# Nanobody mutants against the ParE toxin

The target is the ParE toxin of the parDE type II toxin-antitoxin system from Weeksellaceae.

Target sequence: MFEIIWENQASEEFLEILEYWNNHNGSNSYSRKLFVEIKEAEELLEKNPEAGSETNFKKVKRLIILDNFSLFYTVSKKENYIYILSIWDNRRNPNLLNFK

Starting nanobody, numbered sequentially along the chain: QVQLQESGGGLVQAGGSLRLSCAVSGSTSNIFVIGWYRQAPGKQREFVASIYEFNFIVYRDSVKGRFTISRDNAKNTVYLQMNSLKPEDTAVYYCNAETYKKKRGRSFEDYWGQGTQVTVSS

This is the structural model for those sequences.
Amino acid sequence: MFEIIWENQASEEFLEILEYWNNHNGSNSYSRKLFVEIKEAEELLEKNPEAGSETNFKKVKRLIILDNFSLFYTVSKKENYIYILSIWDNRRNPNLLNFK
Amino acid sequence: QVQLQESGGGLVQAGGSLRLSCAVSGSTSNIFVIGWYRQAPGKQREFVASIYEFNFIVYRDSVKGRFTISRDNAKNTVYLQMNSLKPEDTAVYYCNAETYKKKRGRSFEDYWGQGTQVTVSS
């Protein structure tokens, strides 16, 4: 079973999204849904690392979360790791997407 | 069932500090977020700070840098350290915990404490 490793960029992006929605809504009402969807996505990837779609980025796969976010990741079969590279709001300009 | 008990409120002068405590008991294993909300008279209850599983911590913008949420798992207690208090921080502060169970779809439950009064005099 694969282990999930969050890269610093992905962790910072996730924190920013949670903080934005809690401030915008004055509550956890949206952020709790996103948090749970991310945890369920981690469980899926631990069992099936190939569940995501291919992307134009070499060796990078994508899962859609709550219709509006993409979870970008890579798989190291040698190490049995899955690296979470980014959580991205799909409504943003895609030209701004980068990893590291 | 989750039970929450707040303590540590009181009267303090502007610029002062208080530390709130939230003792958590009962069926705690499904809690994925614990946080603090506050409600001033005539206003809606508002988010102050939350600590999610794996130490994701978020703050209301107006308290960021002044307030610090922390958790002591050995004591099942969540703290809110409030520094540089202002009169506008005057409110009843509530501890909130949310649980999640995956069954046939998602089931969220909210638990609230009774609240503790914080009064900041000018």

All structures and binding outcomes here come from computation, not from measurement.

## Y52T and R106Y

With Y52T and R106Y, the template, our starting nanobody, is predicted to remain by far the better binder. In CDR2, Y52 lies against the target's L18 and F35 and hydrogen bonds to N22, N28 and S31. In CDR3, R106 forms salt bridges with target E37 and E40. The mutant cannot be placed reliably, perhaps because it gives up both a buried ring and a complementary charge.

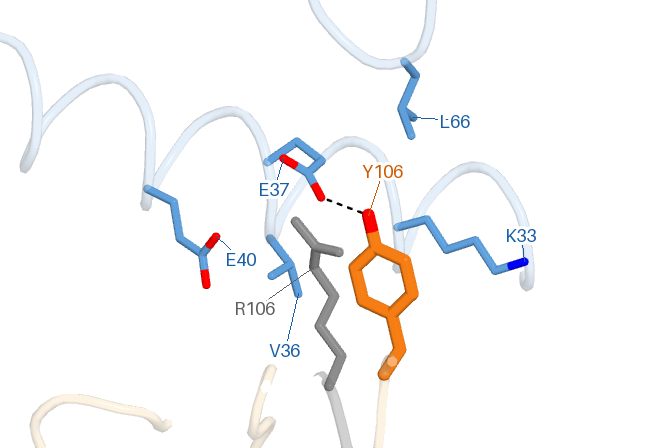
R106Y near target E37 and E40, with the old side chain gray, the new one orange and target residues blue. The close-ups each come from a single predicted structure, whose polar contacts are dashed; only those that persist from model to model count as bonds in the text.

## Y100I and F108R

Following Y100I and F108R, the modelled complex shows severely impaired binding and no dependable geometry. Both are CDR3 positions: Y100 touches target V36 and hydrogen bonds to E40, while F108 covers R32, K33 and V36. Isoleucine cannot make that hydrogen bond, and arginine would bring a positive charge up to the target's own basic residues.

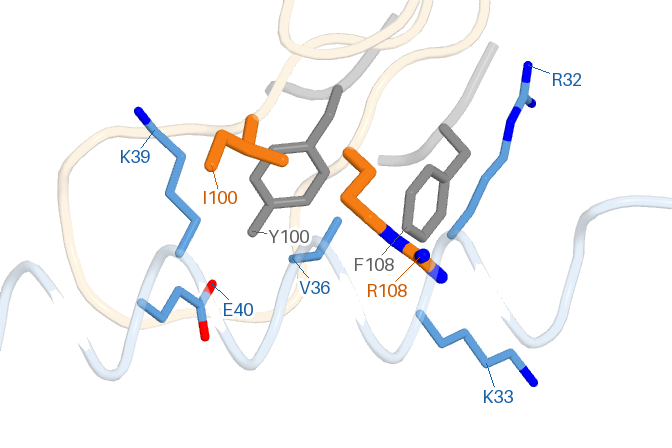
F108R and Y100I with target R32, K33, V36 and E40.

## V58A and E109Y

The binder with V58A and E109Y is expected to bind far less avidly than the template. V58, in CDR2, rests on target L18 and E19, whereas E109, in CDR3, has no persistent target contact. No trustworthy complex emerges. Alanine may leave a gap over L18, though an indirect effect of Y109 on its loop is also possible.

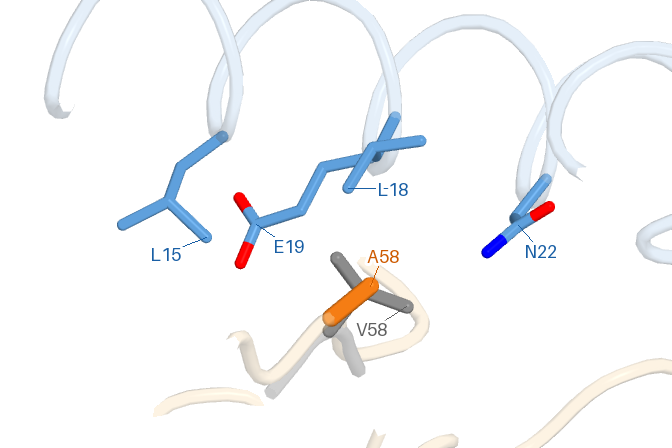
V58A beside target L18, E19 and N22.

## I57V and F108D

Think of I57V with F108D as a large downgrade to predicted binding, with no settled docking. I57, in CDR2, only grazes target L15, so shortening it looks mild. I suspect F108D more: aspartate might seem a partner for target R32 and K33, but it offers little to their aliphatic stems or to V36.

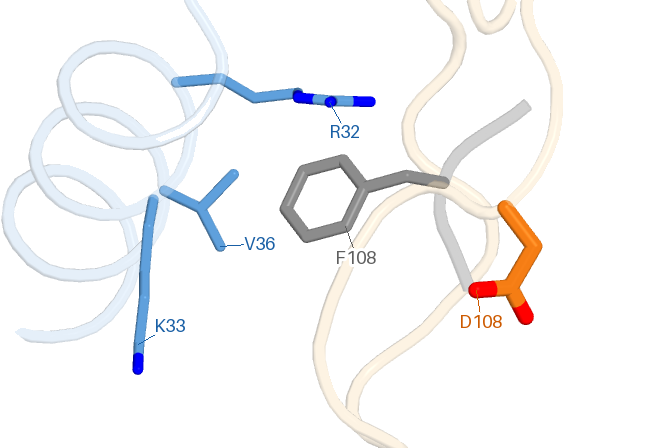
F108D facing target R32, K33 and V36.

## S50R and F108A

S50R with F108A is worth a look, because it sharply impairs computed binding. The binder's S50, in CDR2, hydrogen bonds to N28 in a target loop, and arginine is probably too long for that spot. Alanine at 108 meanwhile removes the ring covering target R32, K33 and V36. The mutant's placement is too uncertain to separate these effects.

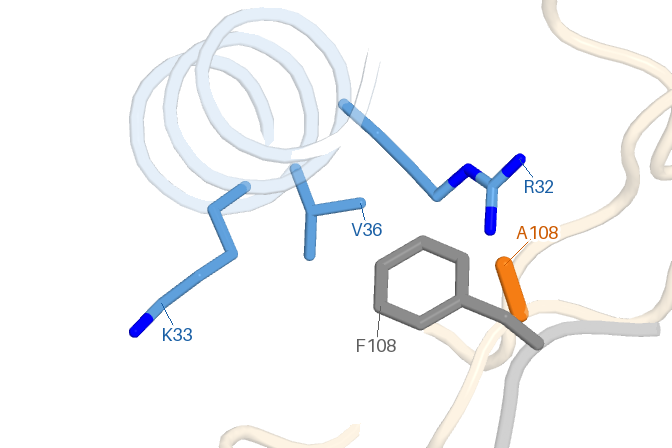
F108A with target R32, K33 and V36.

## Y59L and D110W

If Y59L and D110W go in, the template is predicted to be much the better binder, and the mutant has no reliable binding mode. Y59, in CDR2, hydrogen bonds to target E19 and N23 through its backbone, which leucine could in principle do too. The clearer chemical loss is in CDR3, where tryptophan cannot replace the salt bridge from D110 to target R32.

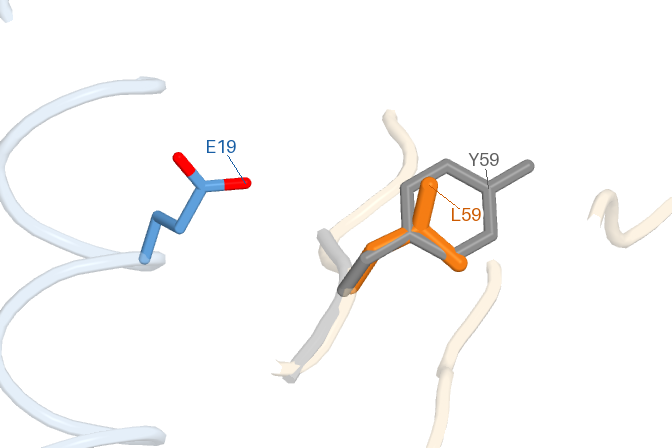
Y59L near target E19, with the mutant laid onto the template's pose.

## Y100L and F108M

After Y100L and F108M, predicted binding is greatly weakened, and the complex is poorly defined. Both new side chains are hydrophobic and could plausibly still meet target V36. Leucine, however, shares isoleucine's inability to hydrogen bond to target E40. That points toward the binder's Y100 hydroxyl, although position 108 changes alongside it both times.

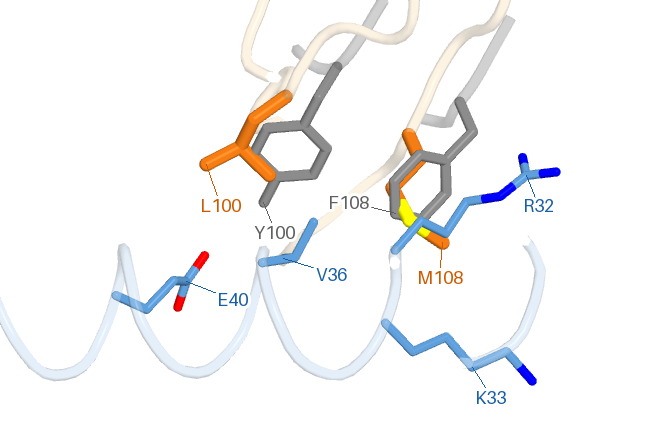
F108M and Y100L around target R32, V36 and E40.

## V58T and F108I

The V58T and F108I mutant is expected to bind less avidly than the template. T58 retains valine's contacts with target L18 and E19 and adds a hydrogen bond to N22. I108 holds on to target R32 but loses K33 and V36, while the binder's E98 and R106 settle against R32 and E40, respectively. Apparently these gains do not offset the reduced coverage, or the cost of putting a hydroxyl beside L18.

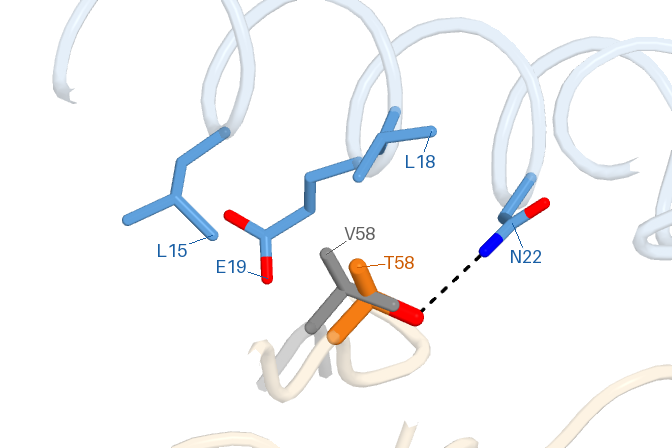
V58T with target L18, E19 and N22.

## S50Q and F56V

Count S50Q with F56V as a downgrade to modelled binding. Q50 hydrogen bonds to target N22 instead of N28. In CDR2, V56 gives up phenylalanine's contact with target F14 and merely brushes L15 and L18. The framework lets go too: Y37 loses its contact with target S27, and F47 loses both its packing and its backbone hydrogen bond with G26. The longer glutamine may be nudging that target loop away.

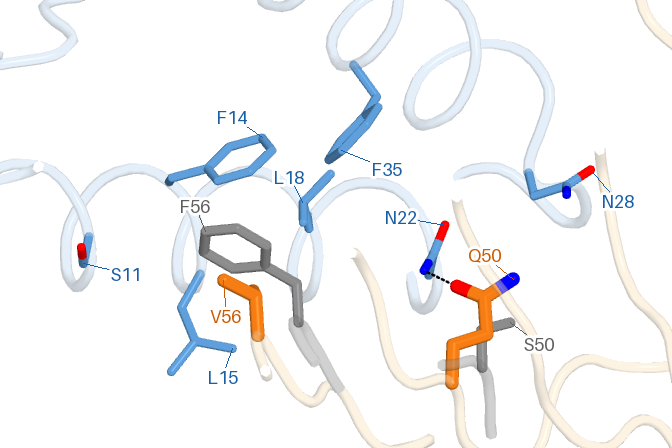
F56V and S50Q with target F14, L15, L18, N22 and N28.

## Y52R and R106I

Y52R with R106I deserves attention, because it badly impairs predicted binding, leaving no credible docking. Arginine at 52 would put a flexible, charged group where the tyrosine ring meets target L18 and F35. Isoleucine at 106 forfeits the salt bridges to target E37 and E40. Either could be costly.

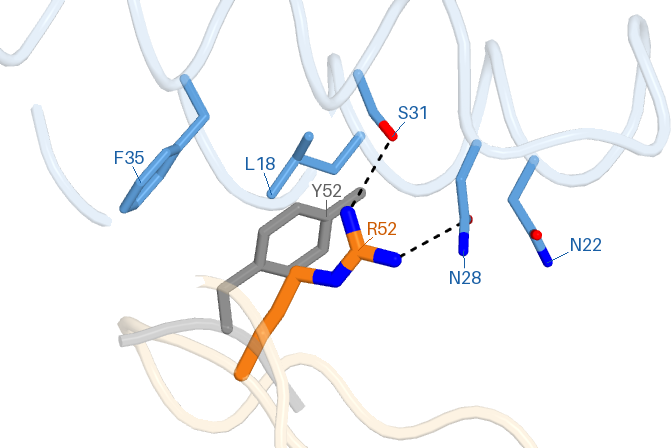
Y52R among target L18, N22, S31 and F35.

## F56M and R106D

If F56M and R106D are made, the template remains far ahead in computed binding. Methionine keeps position 56 hydrophobic but lacks the ring that meets target F14. Aspartate at 106 reverses the charge facing target E37 and E40. Repulsion seems the likelier problem, but there is no dependable model of the mutant complex to check.

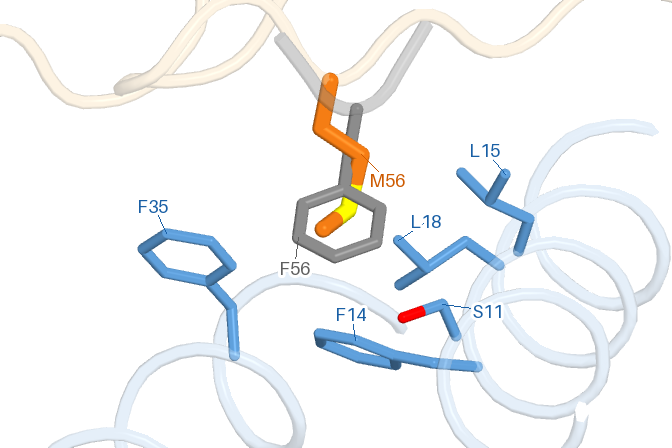
F56M near target F14, L15 and L18.

## Y52N and F54Y

Following Y52N and F54Y, the complex shows much poorer predicted binding and an uncertain arrangement. F54, in CDR2, leans on target K39, and tyrosine preserves its ring. Asparagine at 52 is the more drastic change: it can still form hydrogen bonds, but would hardly fill the space against target L18 and F35.

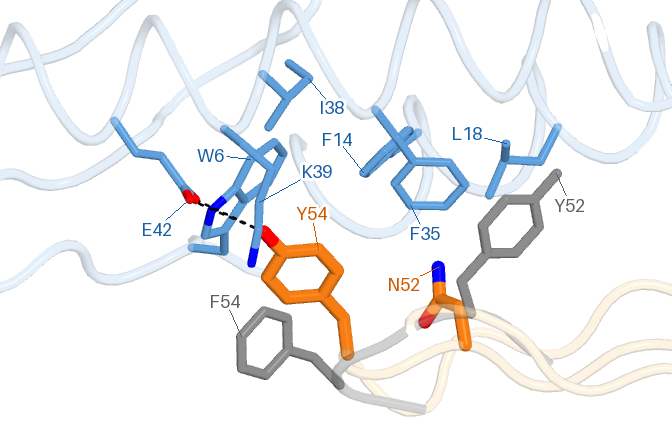
Y52N and F54Y with target L18, F35 and K39.

## F108I and D110Q

The binder with F108I and D110Q is expected to bind far less avidly than the template, and cannot be positioned with confidence. Isoleucine trims the side chain over target R32, K33 and V36, and glutamine removes a salt bridge to R32. Since F108I still gives a defined complex alongside V58T, the lost charge at 110 is a reasonable suspect.

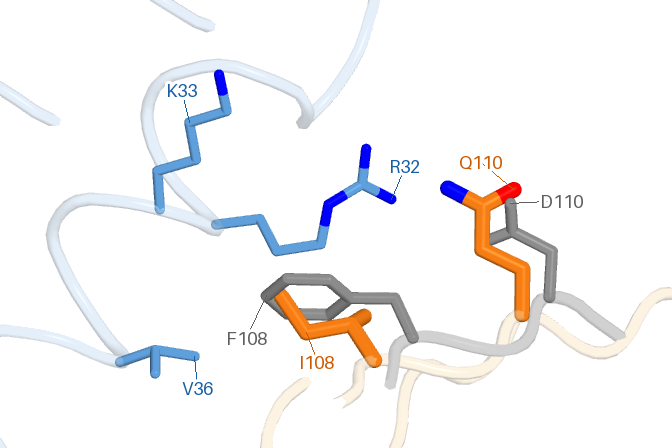
F108I and D110Q beside target R32, K33 and V36.

## Y52Q and F54D

Think of Y52Q with F54D as a steep downgrade to predicted binding, without a reliable complex to inspect. Aspartate at 54 could in principle pair with target K39, but CDR2 loses the rings that lie against K39, L18 and F35. Glutamine joins threonine, arginine and asparagine in suggesting that hydrogen bonding ability alone is insufficient at 52.

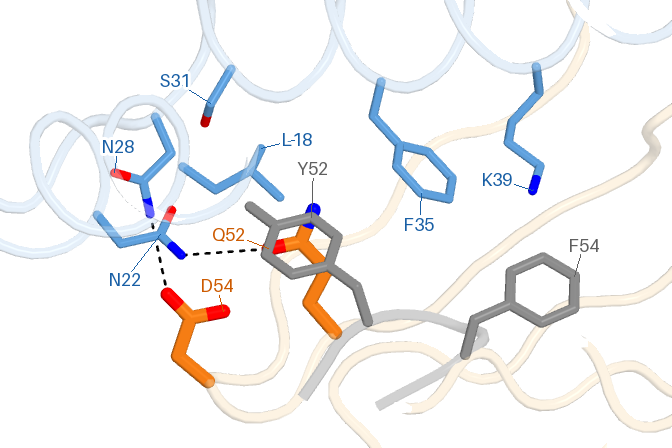
Y52Q and F54D near target L18, F35 and K39.

## V33L and D110E

V33L with D110E is worth a look, because it improves predicted binding. In CDR1, V33 scarcely reaches target N28, whereas the longer leucine sits firmly against it. E110 preserves the salt bridge to target R32. Elsewhere, the binder's Y52 gains packing against S31, while E98 loses its hydrogen bond to N28 and K102 its contact with E40. Better filling with the charge retained is a plausible explanation, though neither mutation is tested alone. Both are carried into the new template.

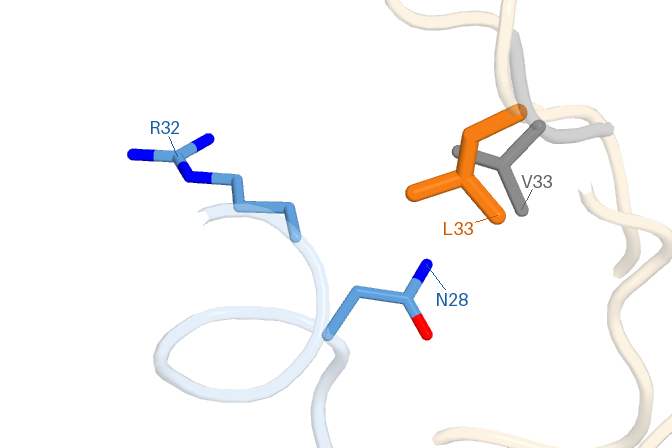
V33L beside target N28 and R32.

## S50E and Y59V

If S50E and Y59V are added, the new template is predicted to be much the better binder, and the mutant finds no convincing placement. Glutamate, like arginine and glutamine, is considerably longer than the serine that hydrogen bonds to target N28. Valine at 59 might also disturb the backbone that meets target E19 and N23.

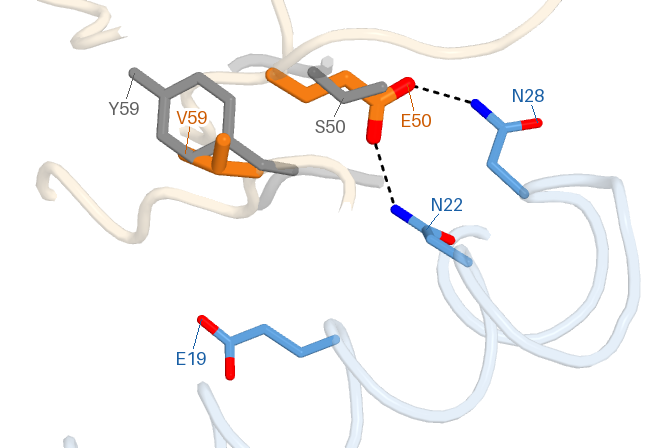
S50E and Y59V with target E19, N22 and N28.

## Y52F and F108I

Following Y52F and F108I, the modelled complex shows improved binding, and both mutations join the template. F52 gives up tyrosine's hydrogen bonds to target N22 and S31 but keeps the ring against L18, S31 and F35, suggesting that the ring matters more than the hydroxyl. I108 contacts target R32 and V36, losing K33. The binder's L33 now reaches R32, and E98 regains its hydrogen bond to N28. F108I also appears in weaker mutants, so its effect may depend on its partners, and neither mutation can claim the gain alone.

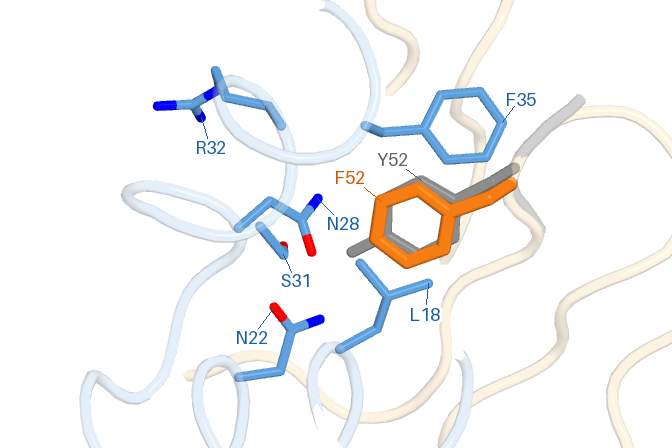
Y52F among target L18, N22, S31 and F35.

## What this target wants from a binder

The best design carries V33L, Y52F, F108I and D110E. It is predicted to bind far better than the starting nanobody, with a confidently modelled interface.

Final sequence: QVQLQESGGGLVQAGGSLRLSCAVSGSTSNIFLIGWYRQAPGKQREFVASIFEFNFIVYRDSVKGRFTISRDNAKNTVYLQMNSLKPEDTAVYYCNAETYKKKRGRSIEEYWGQGTQVTVSS

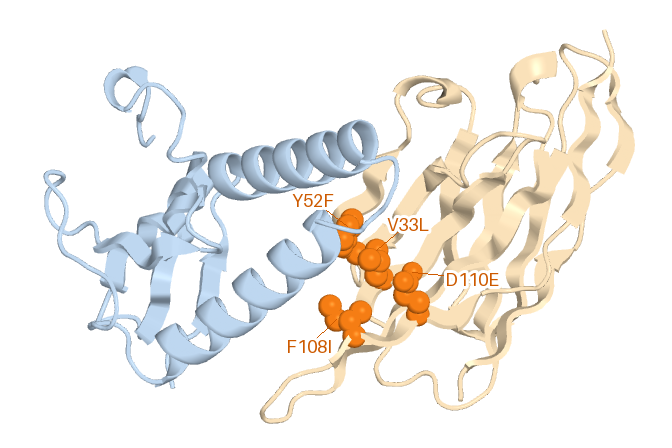
The final complex, with the target pale blue, the binder pale orange and side chains that differ from the start as orange spheres.

Because the mutations come in pairs, preferences at single positions remain inferences. The predictions favor hydrophobic cover for the target's helical surface: an aromatic ring at binder position 52 against L18 and F35, with F32 on F35 and V36, F56 on F14 and its neighbors, and V58 on L18. Position 108 accommodates phenylalanine or, in a suitable setting, isoleucine over R32 and V36.

At the target's G26 to N28 loop, they favor a small serine at binder position 50, leucine at 33, and the framework contacts of Y37 and F47. Around the edges they favor complementary polar groups. The binder's E98 and an acid at 110 pair with target R32, Y100 hydrogen bonds to E40, and R106 stays beside that acid. In the final model, binder E53, K64 and K102 also form salt bridges with target K39, E19 and E43, respectively.

The predictions argue against nonaromatic polar residues at binder position 52, long side chains at 50, charged or tiny ones at 108, and aliphatic replacements for Y100. They likewise disfavor trimming the hydrophobic residues at 56 and 58, or losing the positive charge at 106 or the negative charge at 110.